# Side-chain chemistry at a minibinder interface with an *Arcicella* protein

Hydrophobic side chains interspersed with charged and polar ones pose a double problem: a binder has to cover the former without stripping water from the latter and leaving them unpaired. The site considered here, on a putative radical SAM superfamily protein from *Arcicella*, is a largely helical surface of this kind. The binder has 64 residues and presents two helices to it.

Target sequence: MSNLFLYIQVRNHRNNITYNNESIDFVKKTKPSVIVYDIDNHSDNLTFHYANKLIKESEKVFVLLDVEEDSSLKQLMALLNNLLDKSDSLKLAIKGNNKQLEKVISILDYQKIKENTHEIDILETILREFL

Starting binder sequence: SKKELFEKALEIAAEFFELEEEALDIVINGEGYSPEEKAETFDDAYDYNNLAQVMANYAKKLLQ

A model of the two together, with the target as the first chain:
């Protein structure tokens, strides 16, 4: 079984989704054995189905949530069920603020990424110590 | 502990159910809202219901 790095964007509008991601590139280069997948709250049903499959099949999952305020989670809500099932095999980091999402993940240990924090440093630690 | 996680998950579920009830009251009884505003509030209610179910499902699994 492989480990998973899951990058999740939550945006108000589809046009605000970014596809050039330093964090994804860093993980792919640094530890190619880790499965890397990215999704967003505007992704289609097949994308969410595959993401849920990867979560269930992976031994350990690290999720980086990149969120805007007041954005609807949409189909990400169903994915949250599968993440909560991972419990001790899951670590989370969140960049940005989303009140409802933070309420859900408050039952897990998660890291809040401050604006002046280099998320690559967090990834380096996660790849060495968790993934 | 599992007991603490269970109680917290139920508390969060209850909070989301309360938010759903408040949103539906606006949809059904709210005055001064446009049809678009009511449609958006109904979408919020749907989201709150789903989040409540996520937390309730998690709490139920902790009993197993």
């Amino acid at each position: 079984m492989s480990n998973l790095f899951l990058y999740i964007q939550v945006r108000n509008h589809r046009n605000n989704i970014t596809y050039n991601n330093e964090s994804i590139d860093f993980v792919k280069k640094t530890k190619p054995s880790v499965i890397v997948y990215d999704i967003d709250n505007h992704s289609d049903n097949l994308t969410f189905h595959y993401a849920n499959k990867l979560i269930k099949e992976s031994e350990k999952v690290f999720v980086l949530l990149d969120v805007e305020e007041d954005s609807s989670l949409k189909q990400l809500m169903a994915l949250l069920n599968n993440l909560l099932d991972k419990s001790d095999s899951l670590k989370l980091a969140i960049k940005g603020n989303n009140k409802q999402l933070e309420k859900v993940i408050s039952i897990l240990d998660y890291q809040k990424i401050k604006e002046n924090t280099h998320e690559i440093d967090i990834l380096e630690t996660i790849l060495r110590e968790f993934l | 502990s599992k007991k603490e996680l269970f109680e917290k998950a139920l508390e969060i579920a209850a909070e989301f159910f309360e938010l759903e009830e408040e949103a539906l009251d606006i949809v059904i009884n709210g005055e001064g809202y446009s049809p678009e505003e009511k449609a958006e509030t109904f979408d919020d209610a749907y989201d709150y219901n789903n989040l409540a179910q996520v937390m309730a499902n998690y709490a139920k699994k902790l009993l197993q």

All structures and effects on binding are computed, not measured, and may be mistaken. Each step makes one mutation in the reference, meaning the best design up to that point.

## Helix 1 and the contact with the target loop

Step 1 introduces Ala9Met into binder helix 1, and predicted affinity decreases sharply. Ala9 has no persistent contact with the target, and the mutant cannot be placed reliably, so contacts do not explain the loss. One possibility is that the helices need a small residue here to sit properly. Alanine is retained.

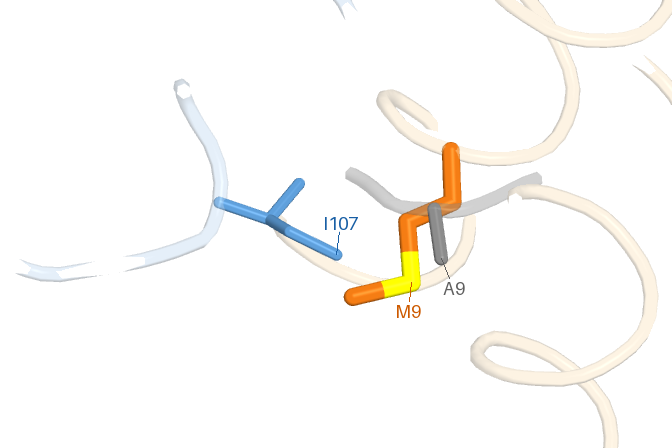
Ala9Met near target Ile107, with the old side chain in gray, the new one in orange and the target residue in blue. Dashes in these pictures mark polar contacts in a single prediction; the text follows the consensus of the predictions, so the two can differ.

In step 2, Asp47Met in helix 2 increases predicted affinity and becomes the reference. The aspartate hydrogen-bonds to target Ser72, in a loop, and lies against target Met77. Methionine gives up that bond but touches both Met77 and Gln100, while binder Leu51 gains a contact with target Leu73. Flexible nonpolar packing seems to be worth more here than a hydrogen bond from a carboxylate, which is costly to desolvate.

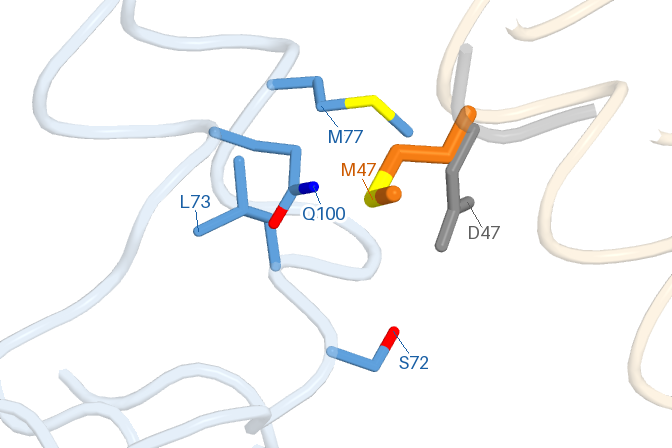
Asp47Met with target Ser72, Leu73, Met77 and Gln100.

## The surface facing the target helices

The Phe16Tyr mutant of step 3 is predicted to bind much more weakly. Phe16, in helix 1, rests against target Gln100, Lys103 and Val104. Tyrosine adds hydrogen bonds to Gln100, including its backbone, but loses Val104, and binder Tyr48 parts from Gln100. Accommodating the hydroxyl probably draws the ring out of its seat, so that polar contacts come at the expense of packing.

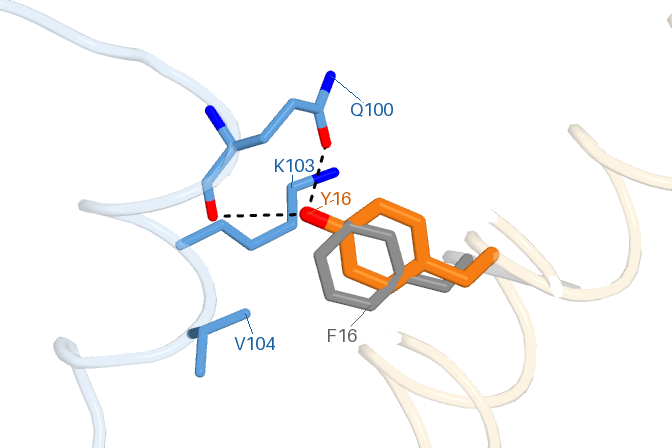
Phe16Tyr with target Gln100, Lys103 and Val104.

Step 4, Phe16Arg, also brings a large decrease in predicted affinity. No dependable binding mode emerges. Arginine lacks the shape of the phenyl ring and would bring a positive charge close to target Lys103 and nonpolar Val104, which may compound the misfit.

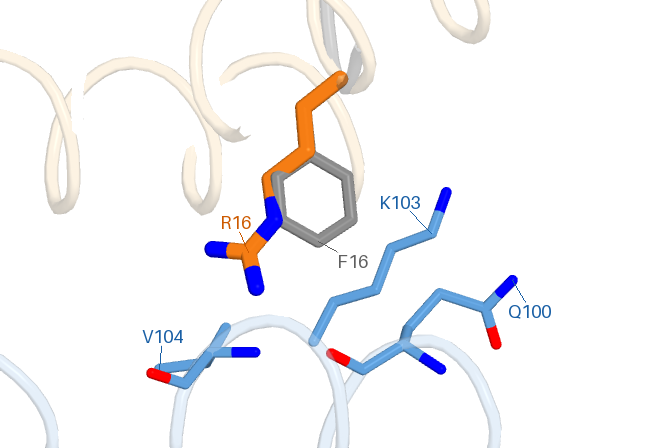
Phe16Arg overlaid on the reference pose, with target Gln100, Lys103 and Val104.

With Leu51Arg in step 5, the design is predicted to bind far more weakly. Leu51 projects from helix 2 to meet target Leu73, Met77 and Gln100, whereas the mutant has no well-defined position on the target. A long, charged side chain is presumably hard to bury in this largely nonpolar space.

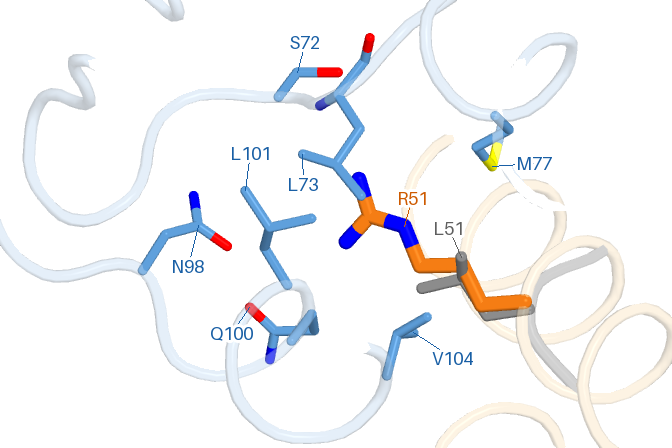
Leu51Arg overlaid on the reference pose, among target residues including Leu73, Met77, Gln100 and Leu101.

Step 6 makes Tyr58Trp, farther along helix 2, and predicted affinity decreases. Tyrosine covers target Leu84 and Ile107. Tryptophan keeps both, reaches Leu80, Val104 and Leu108, and hydrogen-bonds to the Leu80 backbone. Binder Asn57 also gains a hydrogen bond to target Asn81, and binder Lys61 a contact with Leu84. These additions leave the decrease unexplained, and show that a more extensive interface need not be a better one. Tyr58 stays.

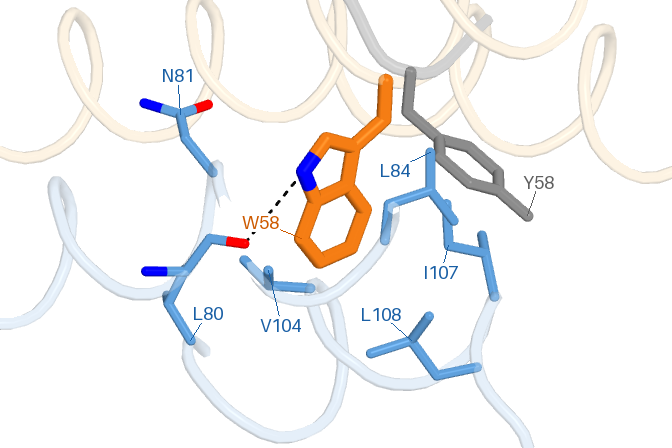
Tyr58Trp with target Leu80, Asn81, Leu84, Val104, Ile107 and Leu108.

## Helix 1 opposite target Lys103

Predicted affinity decreases steeply with Phe16Asn in step 7. The modelled complex is too uncertain to assign new contacts, but a short polar amide is unlikely to replace the ring's broad contact with target Gln100, Lys103 and Val104.

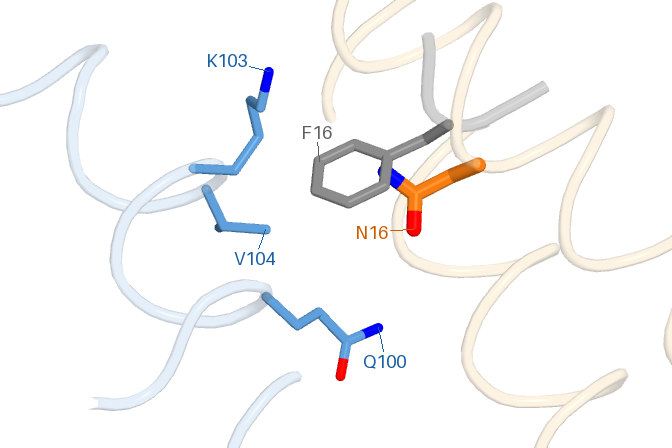
Phe16Asn with target Gln100, Lys103 and Val104.

Step 8 reverses a charge with Glu15Arg, and the mutant is predicted to bind much more weakly. Binder Glu15 forms a salt bridge with target Lys103. With arginine, no reliable complex is obtained, consistent with the loss of that pairing and possibly with repulsion between like charges.

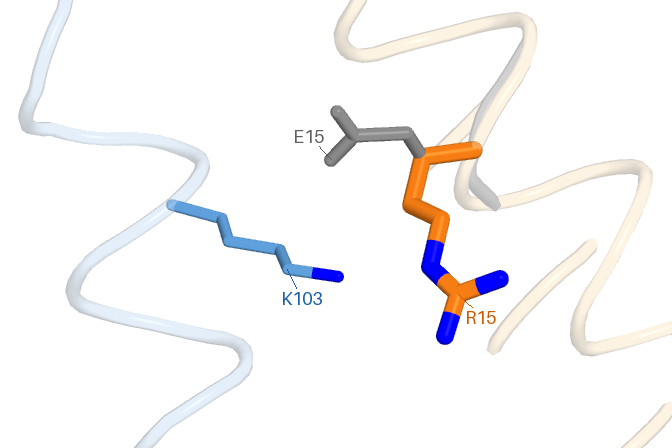
Glu15Arg overlaid on the reference pose, with target Lys103.

Glu15Leu, in step 9, greatly decreases predicted affinity as well, again leaving the binder's placement unresolved. Leucine is neutral and well suited to helices, so repulsion alone cannot account for both results at this position. The common factor appears to be the missing salt bridge to target Lys103.

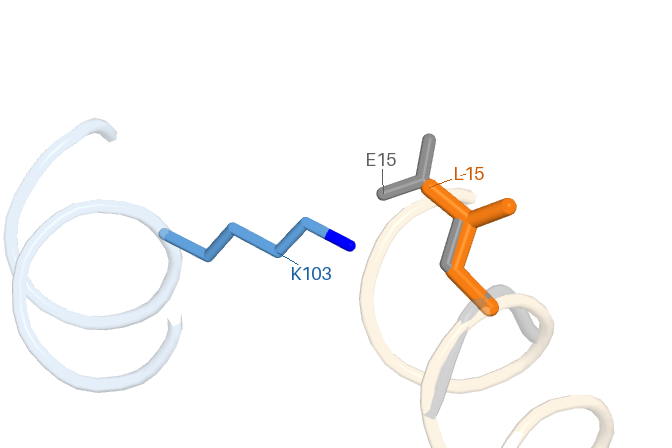
Glu15Leu overlaid on the reference pose, with target Lys103.

In step 10, the Phe16Leu mutant is predicted to bind far more weakly. Its orientation on the target is uncertain. Leucine preserves nonpolar character but is smaller and not flat, which suggests that hydrophobicity alone is insufficient against target Gln100, Lys103 and Val104.

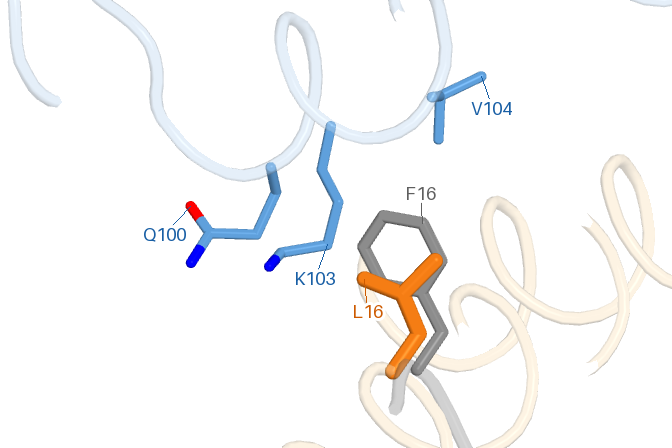
Phe16Leu with target Gln100, Lys103 and Val104.

Step 11 tests Phe16Ile, and predicted affinity again decreases sharply. This branched side chain yields no trustworthy arrangement either. Taken together, the replacements at position 16 point to a need for a flat aromatic ring without a polar tip. The reference still carries only Asp47Met.

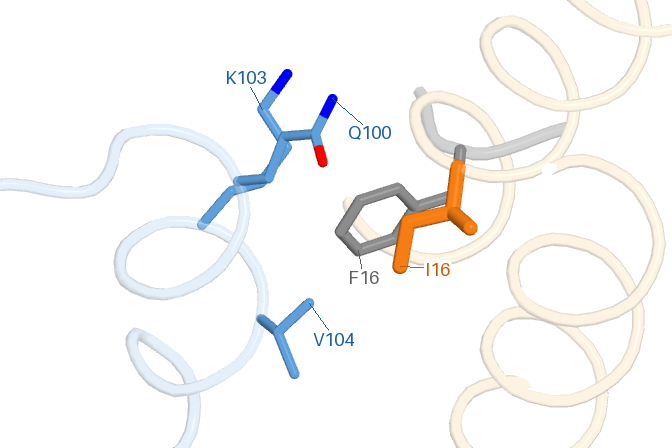
Phe16Ile with target Gln100, Lys103 and Val104.

## Helix 2 near the target loop, and position 9 in helix 1

Met47Trp decreases predicted affinity in step 12. The indole keeps methionine's contact with target Met77 but exchanges Gln100 for Lys74. A bulky, rigid ring may follow this surface less closely than a flexible chain does, and Met47 is kept.

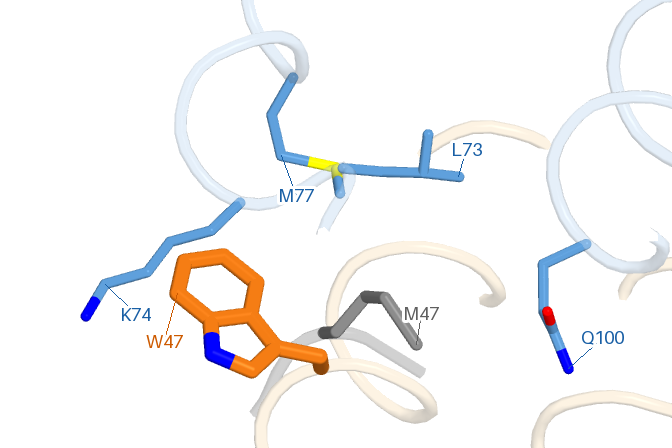
Met47Trp with target Leu73, Lys74, Met77 and Gln100.

Step 13, Ala9Leu, gives a design predicted to bind much more weakly. As with methionine, the mutant cannot be positioned with confidence, and alanine has no lasting target contact to lose. Two larger hydrophobic residues behaving alike support the inference that space is tight at this point in helix 1.

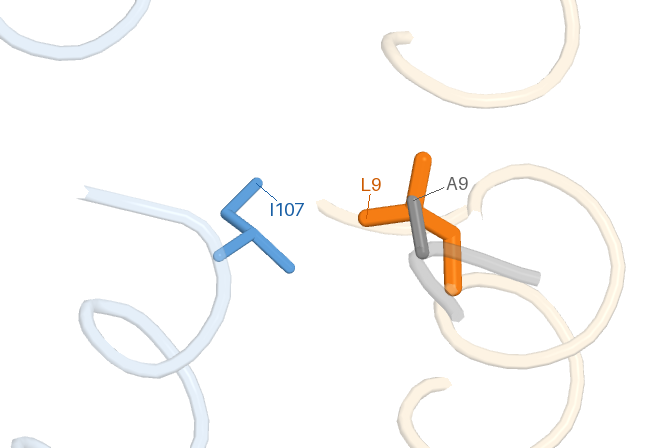
Ala9Leu near target Ile107.

The Tyr46Gln mutant of step 14 is predicted to bind more tightly and becomes the reference. Neither residue makes a sustained contact with the target at this stage, so the contacts offer no explanation. Glutamine generally favors helices more than tyrosine does, which might benefit helix 2.

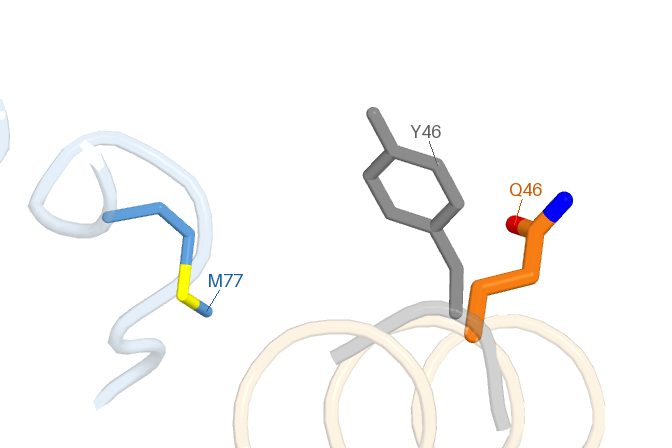
Tyr46Gln near target Met77.

Step 15 adds Asp44Lys; predicted affinity increases, and the mutation is carried forward. Position 44 of helix 2 has no steady partner on the target before or after, but binder Gln46 now hydrogen-bonds to target Lys74. The benefit is therefore likely to be indirect, perhaps through a change in the binder's local charge balance that adjusts how the helix sits.

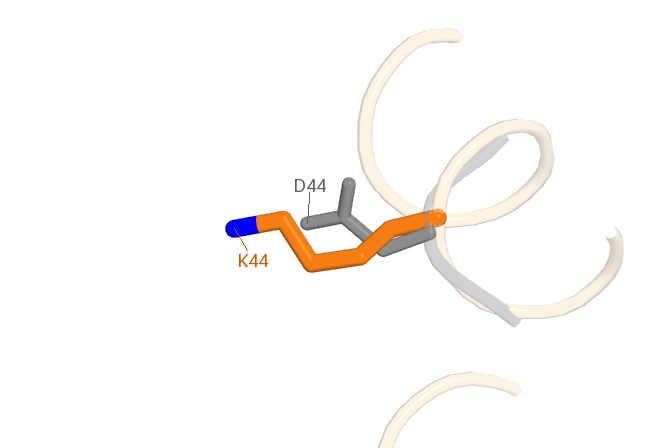
Asp44Lys, with no target residue near enough to be drawn.

In step 16, Met47Asp restores the starting residue, and predicted affinity decreases greatly. In the current reference, Met47 lies along target Ser72, Leu73 and Lys74, a different set of partners from those in step 2. Aspartate recovers its hydrogen bond to Ser72 and its contact with Met77, but binder Gln46 loses its bond to Lys74 and binder Val54 separates from Met77. Methionine thus appears to support neighboring contacts as well as its own, and it is retained.

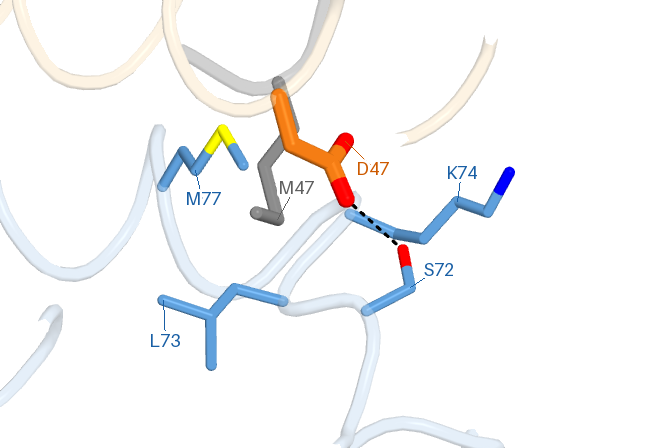
Met47Asp with target Ser72, Leu73, Lys74 and Met77.

## The interface as a whole

The best design in the series combines Asp44Lys, Tyr46Gln and Asp47Met. It is predicted to bind far more tightly than the starting design, and its interface is modelled with confidence.

Final binder sequence: SKKELFEKALEIAAEFFELEEEALDIVINGEGYSPEEKAETFDKAQMYNNLAQVMANYAKKLLQ

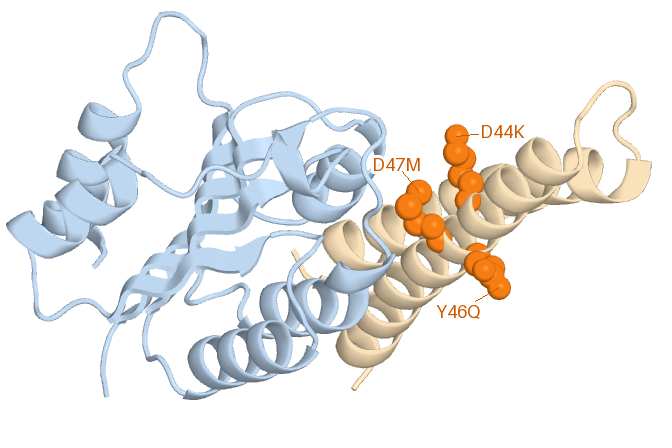
The final complex, with the target in pale blue, the binder in pale orange and the side chains that differ from the start as orange spheres.

On binder helix 1, the predictions favor phenylalanine at position 16 against target Gln100, Lys103 and Val104, glutamate at 15 to pair with Lys103, and a small alanine at 9. On helix 2, they favor flexible, nonpolar methionine at 47 beside the target loop, leucine at 51 against Leu73 and Met77, and tyrosine at 58 over Leu84 and Ile107. Glutamine at 46 supplies a hydrogen bond to target Lys74 once lysine occupies binder position 44.

Other modelled contacts are not tested by mutation. Binder Leu5, Lys8 and Met55 gather around target Ile107, binder Ile12 meets target Lys103, and binder Lys61 forms a salt bridge with target Asp85.

The predictions disfavor added bulk at binder position 9, loss of the acid at 15, polar or aliphatic substitutes at 16, aspartate at 47 and arginine at 51. They also disfavor tryptophan at 47 or 58, even where it touches more of the target.